Scientist: The target is an endonuclease from Pseudomonadota: MAANVTVRGGELDLIMRDGGTWVFVEVRYRRNSDFGGAVASITRQKQQSLLRAAAVWLSRQGASFDSTDCRFDVLAVTGSQVEWLPNAFGQSE

The starting antibody Fv has heavy (HC) and light (LC) chains, each numbered sequentially: VH: QVQLVQSGAEVKKPGASVKVSCKAFGYNFTYHSIHWVRQAPGQGLEWVGWINPHSGTTKYAQKFQGRVTMTRDTSISTAYMELSRLRSDDTAVYYCARANGILGFDFFGVWGQGTMVTVSS VL: DIQMTQSPSSVSASVGDRVTIACRASQDISKDLNWYQQRPGKAPQLLIYAADLLASGVPSRFSGSGSGTDFTLTINSLQPEDFATYYCQQSYSKPYTFGGGTKLEIK

Predicted starting complex, target first:
């Protein structure tokens, strides 16, 4: 597990293990909830940056998206409340 | 190791049906979509459709709508593509591919070896 | 449907050459563009995803660039194993569509 990891091409807030799965966590701080869901606040540009950072991190571990299970979670913090959104960017439908 | 293994080559007559299997190894089958792509001899790649193995949701390219059915059996980590009312221009190698749908980006990181389907009278 | 146009359809080059292959989308696809290599008789293999990210195990002589409608695959210092057919593919919207391919041949 690591926190506030900076890699070439981006920054990852938290990196965790859940069994054999790498879990990349994006932490979003909000003063209120007028945005709607925390996933909606993460732009496509941010998603591209996160993808690039995770790819670099995995390469440094001798792993890849093909060789290791991975997921992206969002941790939304609004004042004292915390909402954990597992697999927030799941497979397209 | 992540791997997709397809069923063997098929020779069919026009009007028949074919069902190709794609067995997944080395990962949780329901976590990644399966896409089907075909390639006629000497031609490029053509997307046929996809299935979400978790929900069973499918979508097919318009030209195959009504003739193709994609299914899966999660108990044996296997996806299927059935193409009916075959005609000679359905002769192709049919591939299954696993999409690595991460952060809304899809790419085909793992491919089956391909299944040749020949339709001749 | 999004049309993908590759150019050239074939290129003849020597070992050590630098080769550039172009791919154009009929509409803005952001960076949702992948590149595949296919050797004769083999399944395609992923080279580049999200326009410019190298797939696992792909040599650094391969690179991708572009966004929007115009994309490029570049191979620096060609090796004998690089003589194959290359396809671009958009993953912006279904149906996912492929370029017509570029055959890279030894000169």

Colleague: Every structure and change in binding here is a prediction, not a measurement.

Scientist: Is the first trial, HC glycine 104 to glutamine with HC glycine 109 to tyrosine, favourable or unfavourable for binding?

Colleague: Neither; it is predicted to be neutral. HC Gln104 hydrogen-bonds to target Arg44 and Gln47, where glycine offered only a backbone bond to Arg44, and HC Tyr109 rests against target Asp66. However, HC Leu103 loses its backbone bond to target Arg44 and its contact with Leu50, which may cancel the gains. The starting design remains the running best.

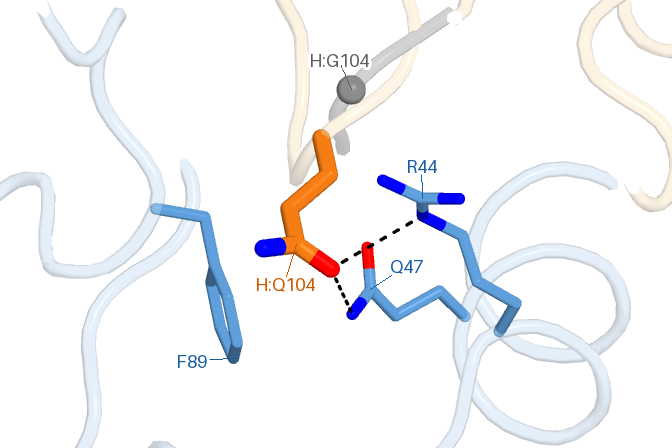
HC glycine 104 to glutamine, with the old residue gray, the new orange, and target Arg44, Gln47 and Phe89 blue. These views use one predicted model apiece and draw its polar contacts as dashes; some don't hold up in repeat predictions, and the text doesn't count them.

Scientist: How do LC aspartate 32 to tryptophan and LC leucine 53 to tryptophan affect complex formation?

Colleague: It is predicted to be disfavoured, so both are dropped. LC Asp32 had a salt bridge to target Arg44, and LC Leu53 lay against target Leu51 and Arg52. Lost charge pairing and added bulk are plausible causes, but the variant cannot be placed reliably on the target.

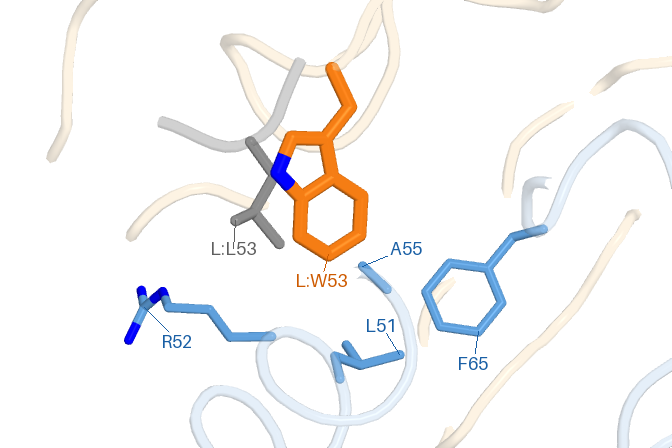
LC leucine 53 to tryptophan, with target Leu51, Arg52, Ala55 and Phe65.

Scientist: Is combining HC isoleucine 102 to valine, HC phenylalanine 105 to threonine and LC tyrosine 49 to leucine a downgrade?

Colleague: No, it is modelled as a lateral move, and the running best stands. HC Val102 still reaches the target's hydrophobic patch of Leu51, Phe65 and Phe72. HC Thr105 trades broad ring packing for a hydrogen bond to target Arg44, while LC Leu49 keeps target Phe65 but loses Leu51. Smaller side chains seem tolerated in this combination.

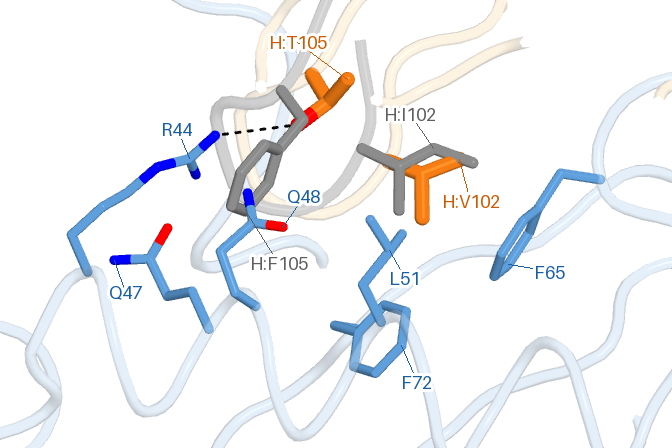
HC isoleucine 102 to valine and phenylalanine 105 to threonine, with target Arg44, Leu51, Phe65 and Phe72.

Scientist: Are LC leucine 53 to isoleucine and LC alanine 55 to arginine favourable or unfavourable?

Colleague: Favourable for predicted binding, and both enter the running best. LC Arg55 forms a salt bridge with target Asp66, where alanine had no lasting contact. LC Ile53 keeps leucine's partners, and LC Asp52 gains a hydrogen bond to target Gln48. The new charge pair is a likely contributor, though neither swap is tested alone.

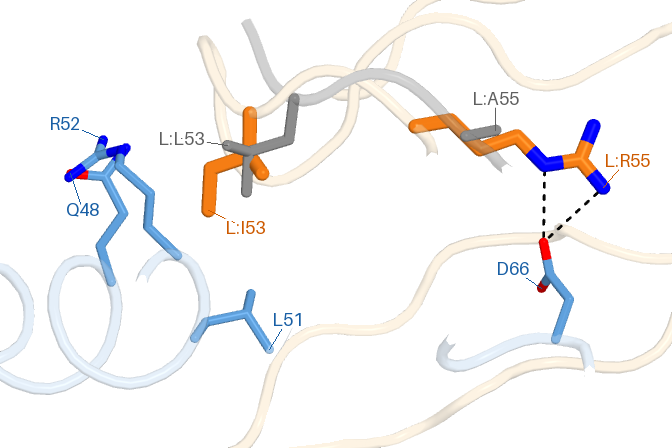
LC leucine 53 to isoleucine and alanine 55 to arginine, with target Leu51, Arg52 and Asp66.

Scientist: What happens to complex formation with HC phenylalanine 107 to histidine, LC serine 30 to tyrosine and LC arginine 55 to isoleucine?

Colleague: It is predicted to be strongly disfavoured, and none is kept. The swaps remove the bridge to target Asp66, make the ring that met target Phe65 more polar, and enlarge a residue that only grazed target Arg44. With no trustworthy model of the complex, these remain suspects.

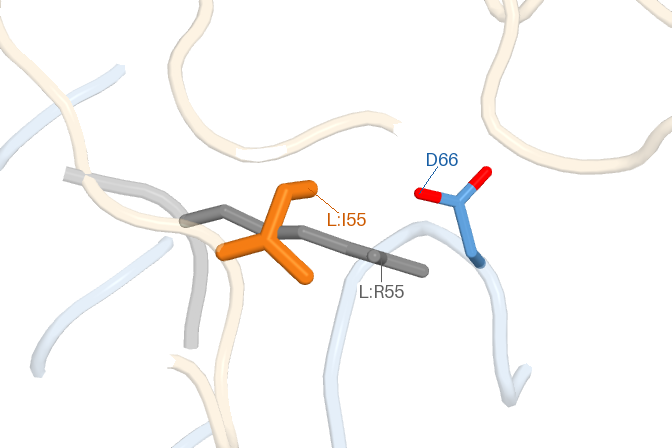
LC arginine 55 to isoleucine, with target Asp66.

Scientist: Should HC phenylalanine 107 to methionine, LC aspartate 32 to glutamine and LC alanine 50 to asparagine count as a downgrade?

Colleague: Yes, a large predicted downgrade, so they are discarded. Previously, HC Phe107 met target Phe65, LC Asp32 paired with target Arg44, and the LC Ala50 backbone bonded to target Gln48. The new arrangement is uncertain, but both trials removing LC Asp32 fare badly, hinting that its charge matters.

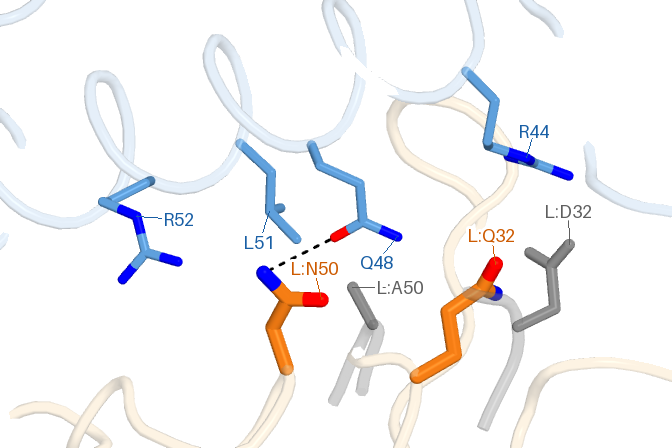
LC alanine 50 to asparagine and aspartate 32 to glutamine, with target Arg44, Gln48, Leu51 and Arg52.

Scientist: Do HC arginine 98 to lysine, LC alanine 50 to serine and LC serine 56 to phenylalanine favour binding?

Colleague: No, they are predicted to be unfavourable, and are left behind. LC Ser50 adds a hydrogen bond to target Gln48, and LC Phe56 spreads over target Ser59, Gly62 and Ser64. Yet the shorter HC Lys98 loses arginine's bond to the target Phe65 backbone, which may outweigh those additions.

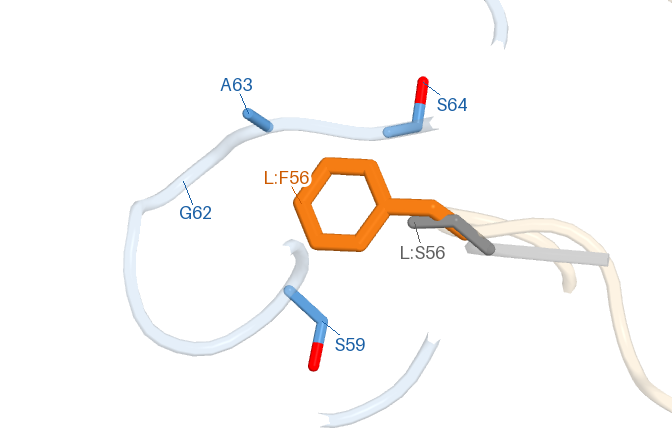
LC serine 56 to phenylalanine, with target Ser59, Gly62, Ala63 and Ser64.

Scientist: How does complex formation respond to HC tyrosine 31 to asparagine, HC phenylalanine 107 to tryptophan and LC lysine 31 to leucine?

Colleague: It is predicted to be favoured, and all three join the running best. HC Asn31 hydrogen-bonds to target Asp69, which tyrosine only leaned on, and HC His32 now bonds there too. The larger HC Trp107 covers target Leu51 as well as Phe65. LC Leu31 keeps target Gln48, adds Arg44 and removes a positive charge beside this arginine-bearing helix. Any of these could contribute.

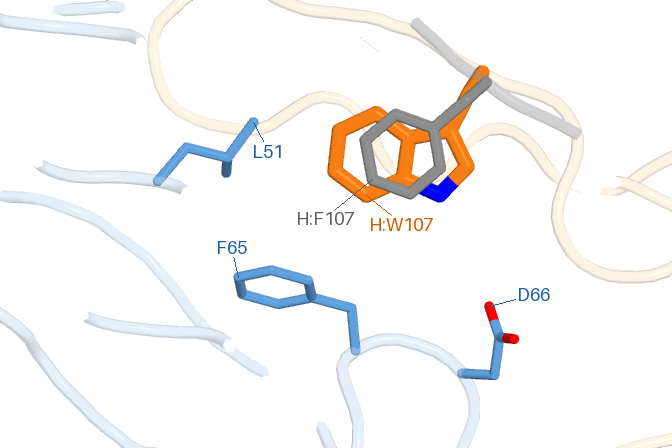
HC phenylalanine 107 to tryptophan, with target Leu51, Phe65 and Asp66.

Scientist: Is HC asparagine 100 to isoleucine with LC lysine 94 to tyrosine a step down?

Colleague: No, essentially a sideways step in the predictions, so neither is adopted. HC Ile100 gives up a hydrogen bond to the target Phe65 backbone, while LC Tyr94 gains one to target Ser92, which lysine only brushed. The two may balance.

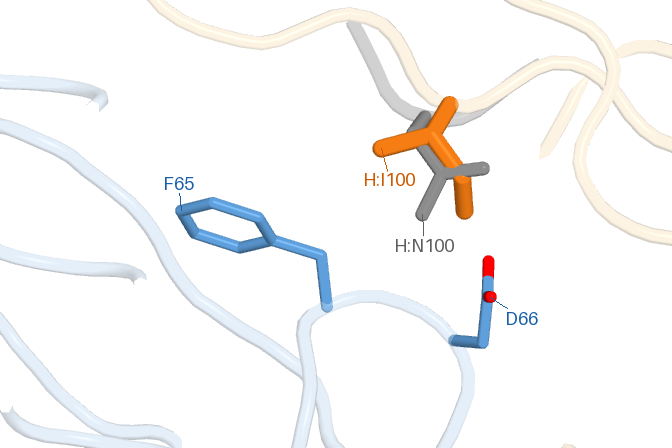
HC asparagine 100 to isoleucine, with target Phe65 and Asp66.

Scientist: Are HC glycine 104 to tyrosine and LC aspartate 52 to asparagine favourable or unfavourable?

Colleague: Unfavourable for computed binding, so the running best holds. HC Tyr104 lies against target Phe89 but loses glycine's backbone bonds to it and Arg44. LC Asn52 hydrogen-bonds to target Gln48 and Arg52 but, being neutral, cannot keep the Arg52 salt bridge. HC Asn31 also loses its bond to target Asp69, so the cost may be shared.

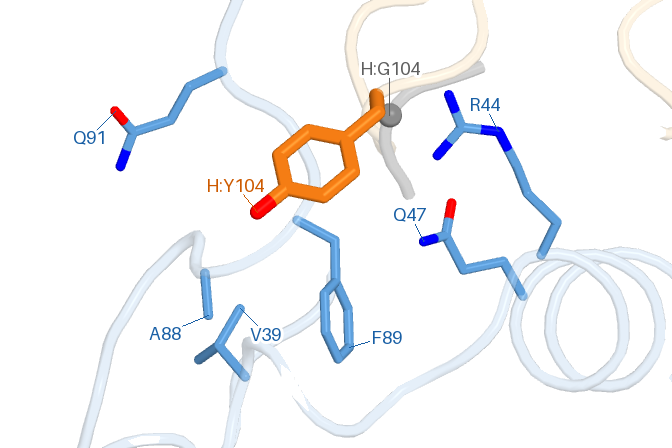
HC glycine 104 to tyrosine, with target Arg44, Gln47 and Phe89.

Scientist: What do HC glycine 104 to lysine, LC serine 30 to proline and LC lysine 94 to arginine do to complex formation?

Colleague: They are predicted to leave it about the same, and are not carried forward. HC Lys104 keeps the backbone bond to target Arg44 and replaces the one to Phe89 with packing. Both LC positions only skim the target before and after, which fits the outcome.

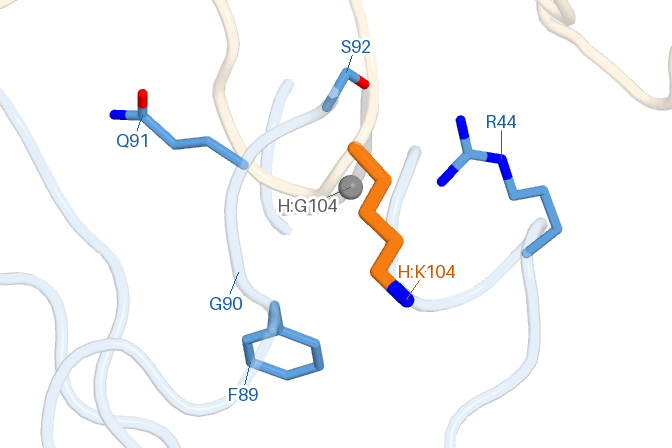
HC glycine 104 to lysine, with target Arg44, Phe89 and Gln91.

Scientist: Would HC asparagine 100 to tyrosine, HC phenylalanine 105 to tryptophan and LC isoleucine 53 to glutamine be a downgrade?

Colleague: Yes, a predicted downgrade, and they are set aside. HC Tyr100 bonds to the backbone of target Thr68 and Cys70, and HC Trp105 keeps phenylalanine's partners. But polar LC Gln53 leaves target Leu51, and HC Ile102 loses target Leu51 and Phe65 while gaining Cys70. Poorer coverage of the hydrophobic patch may be responsible.

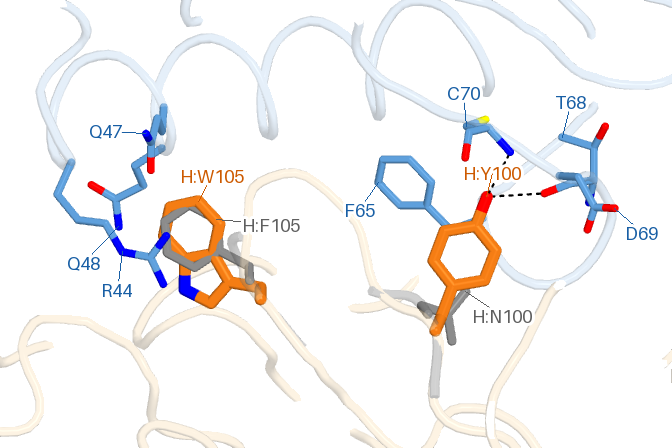
HC phenylalanine 105 to tryptophan and asparagine 100 to tyrosine, with target Arg44, Gln48, Phe65, Thr68 and Cys70.

Scientist: Is HC isoleucine 102 to leucine with LC lysine 94 to tyrosine favourable or unfavourable?

Colleague: Strongly unfavourable for predicted binding, so the pair is rejected. HC Leu102 is modelled away from the hydrophobic patch, just brushing target Gln91 and Ser92, and LC Tyr94 scarcely reaches target Gln91. Leaving the patch could explain the drop, but the contacts don't show why these swaps cause that shift.

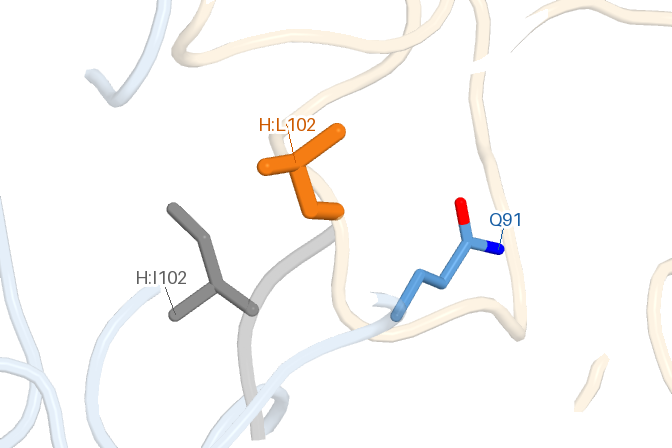
HC isoleucine 102 to leucine, with target Gln91 and the old binder laid onto the new pose.

Scientist: How does complex formation fare with HC threonine 57 to arginine, HC glycine 104 to threonine and LC serine 56 to arginine?

Colleague: It is expected to be essentially unaffected, so the running best is unchanged. HC Arg57 turns packing against target Glu93 into a salt bridge, HC Thr104 bonds to target Arg44 and Gln47, and LC Arg56 lies along target Ser59, Gly62 and Ser64. Perhaps offsetting this, HC Asn31 and His32 lose their bonds to target Asp69, and HC Leu103 its bond to target Arg44.

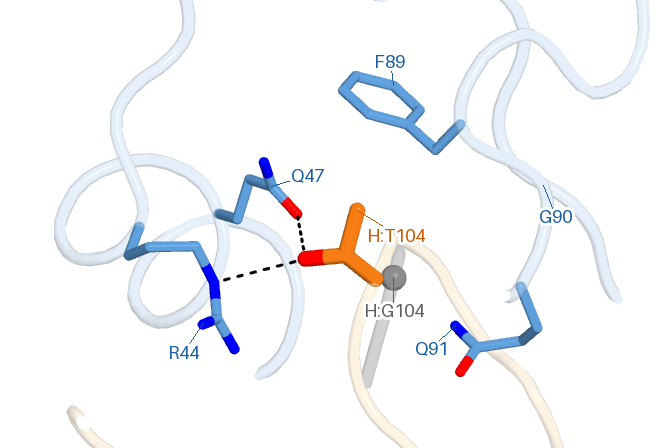
HC glycine 104 to threonine, with target Arg44, Gln47 and Phe89.

Scientist: Do HC arginine 98 to leucine and HC phenylalanine 105 to lysine amount to a downgrade?

Colleague: Yes, a large one by prediction, and neither is kept. HC Leu98 cannot make arginine's hydrogen bonds to the backbone of target Phe65 and Asp66. HC Lys105 loses most of the ring's packing and puts a positive charge near target Arg44, probably repelling it. The HC Leu103 and Gly104 backbones also lose their bonds to that arginine.

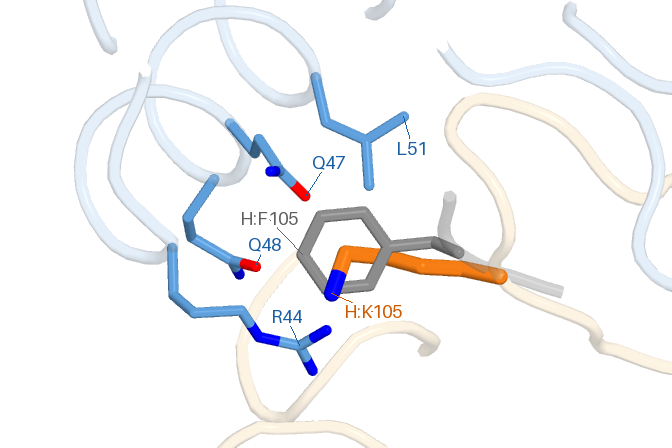
HC phenylalanine 105 to lysine, with target Arg44, Gln47, Gln48 and Leu51.

Scientist: Are HC asparagine 100 to isoleucine, HC isoleucine 102 to leucine and HC aspartate 106 to lysine favourable or unfavourable?

Colleague: Favourable for predicted binding, and all three are kept. HC Leu102 now sits on target Leu51, Phe65 and Phe72 and adds Cys70, so its effect seems to depend on the accompanying swaps. HC Ile100 again gives up the bond to target Phe65. HC Lys106 lies against target Glu93, whereas aspartate only grazed Gln91, and HC Ser33 gains a hydrogen bond to that glutamate. Reversing the charge may help accommodate the target's acidic end, though no swap is isolated.

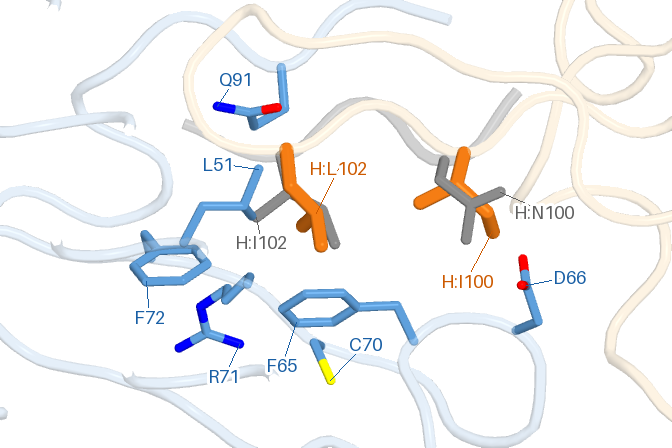
HC isoleucine 102 to leucine and asparagine 100 to isoleucine, with target Leu51, Phe65, Cys70 and Phe72.

Scientist: Which design is best overall?

Colleague: This last one, predicted to be far better than the start, with moderate confidence in its interface. It carries HC Asn31, Ile100, Leu102, Lys106 and Trp107, plus LC Leu31, Ile53 and Arg55: VH: QVQLVQSGAEVKKPGASVKVSCKAFGYNFTNHSIHWVRQAPGQGLEWVGWINPHSGTTKYAQKFQGRVTMTRDTSISTAYMELSRLRSDDTAVYYCARAIGLLGFKWFGVWGQGTMVTVSS VL: DIQMTQSPSSVSASVGDRVTIACRASQDISLDLNWYQQRPGKAPQLLIYAADILRSGVPSRFSGSGSGTDFTLTINSLQPEDFATYYCQQSYSKPYTFGGGTKLEIK

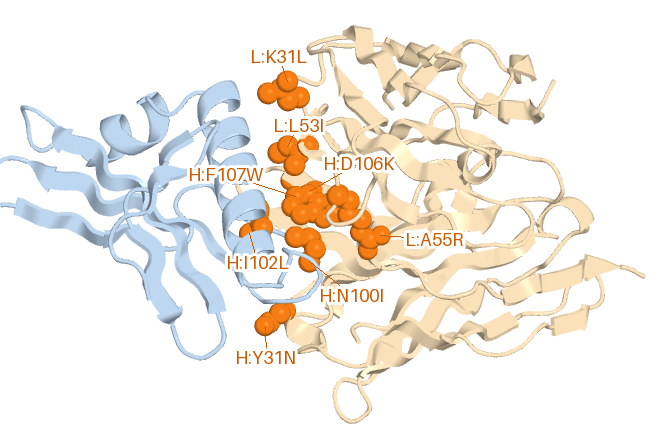
The final complex, with the target pale blue, the binder pale orange and side chains differing from the start as orange spheres.

Scientist: What does this target want from a binder?

Colleague: The predictions favour hydrophobic cover around target Leu51, Phe65 and Phe72, supplied by aliphatic HC Leu102, HC Leu103 and LC Ile53, and aromatic HC Phe105, HC Trp107 and LC Tyr49.

Around that core they favour opposite charges: LC Asp32 for target Arg44, LC Asp52 for target Arg52, and LC Arg55 for target Asp66. Hydrogen bonds complete the rim, from HC Arg98 to the target backbone, HC Asn31 and His32 to target Asp69, and HC Ser33, HC His35 and LC Tyr96 to target Glu93, which also pairs with LC Lys94. At HC 104, glycine suffices.

They argue against removing the charges facing target Arg44, Arg52 and Asp66, replacing HC Arg98, putting a positive charge at HC 105, or uncovering the hydrophobic patch. Because the swaps come in groups, each of these preferences is an inference.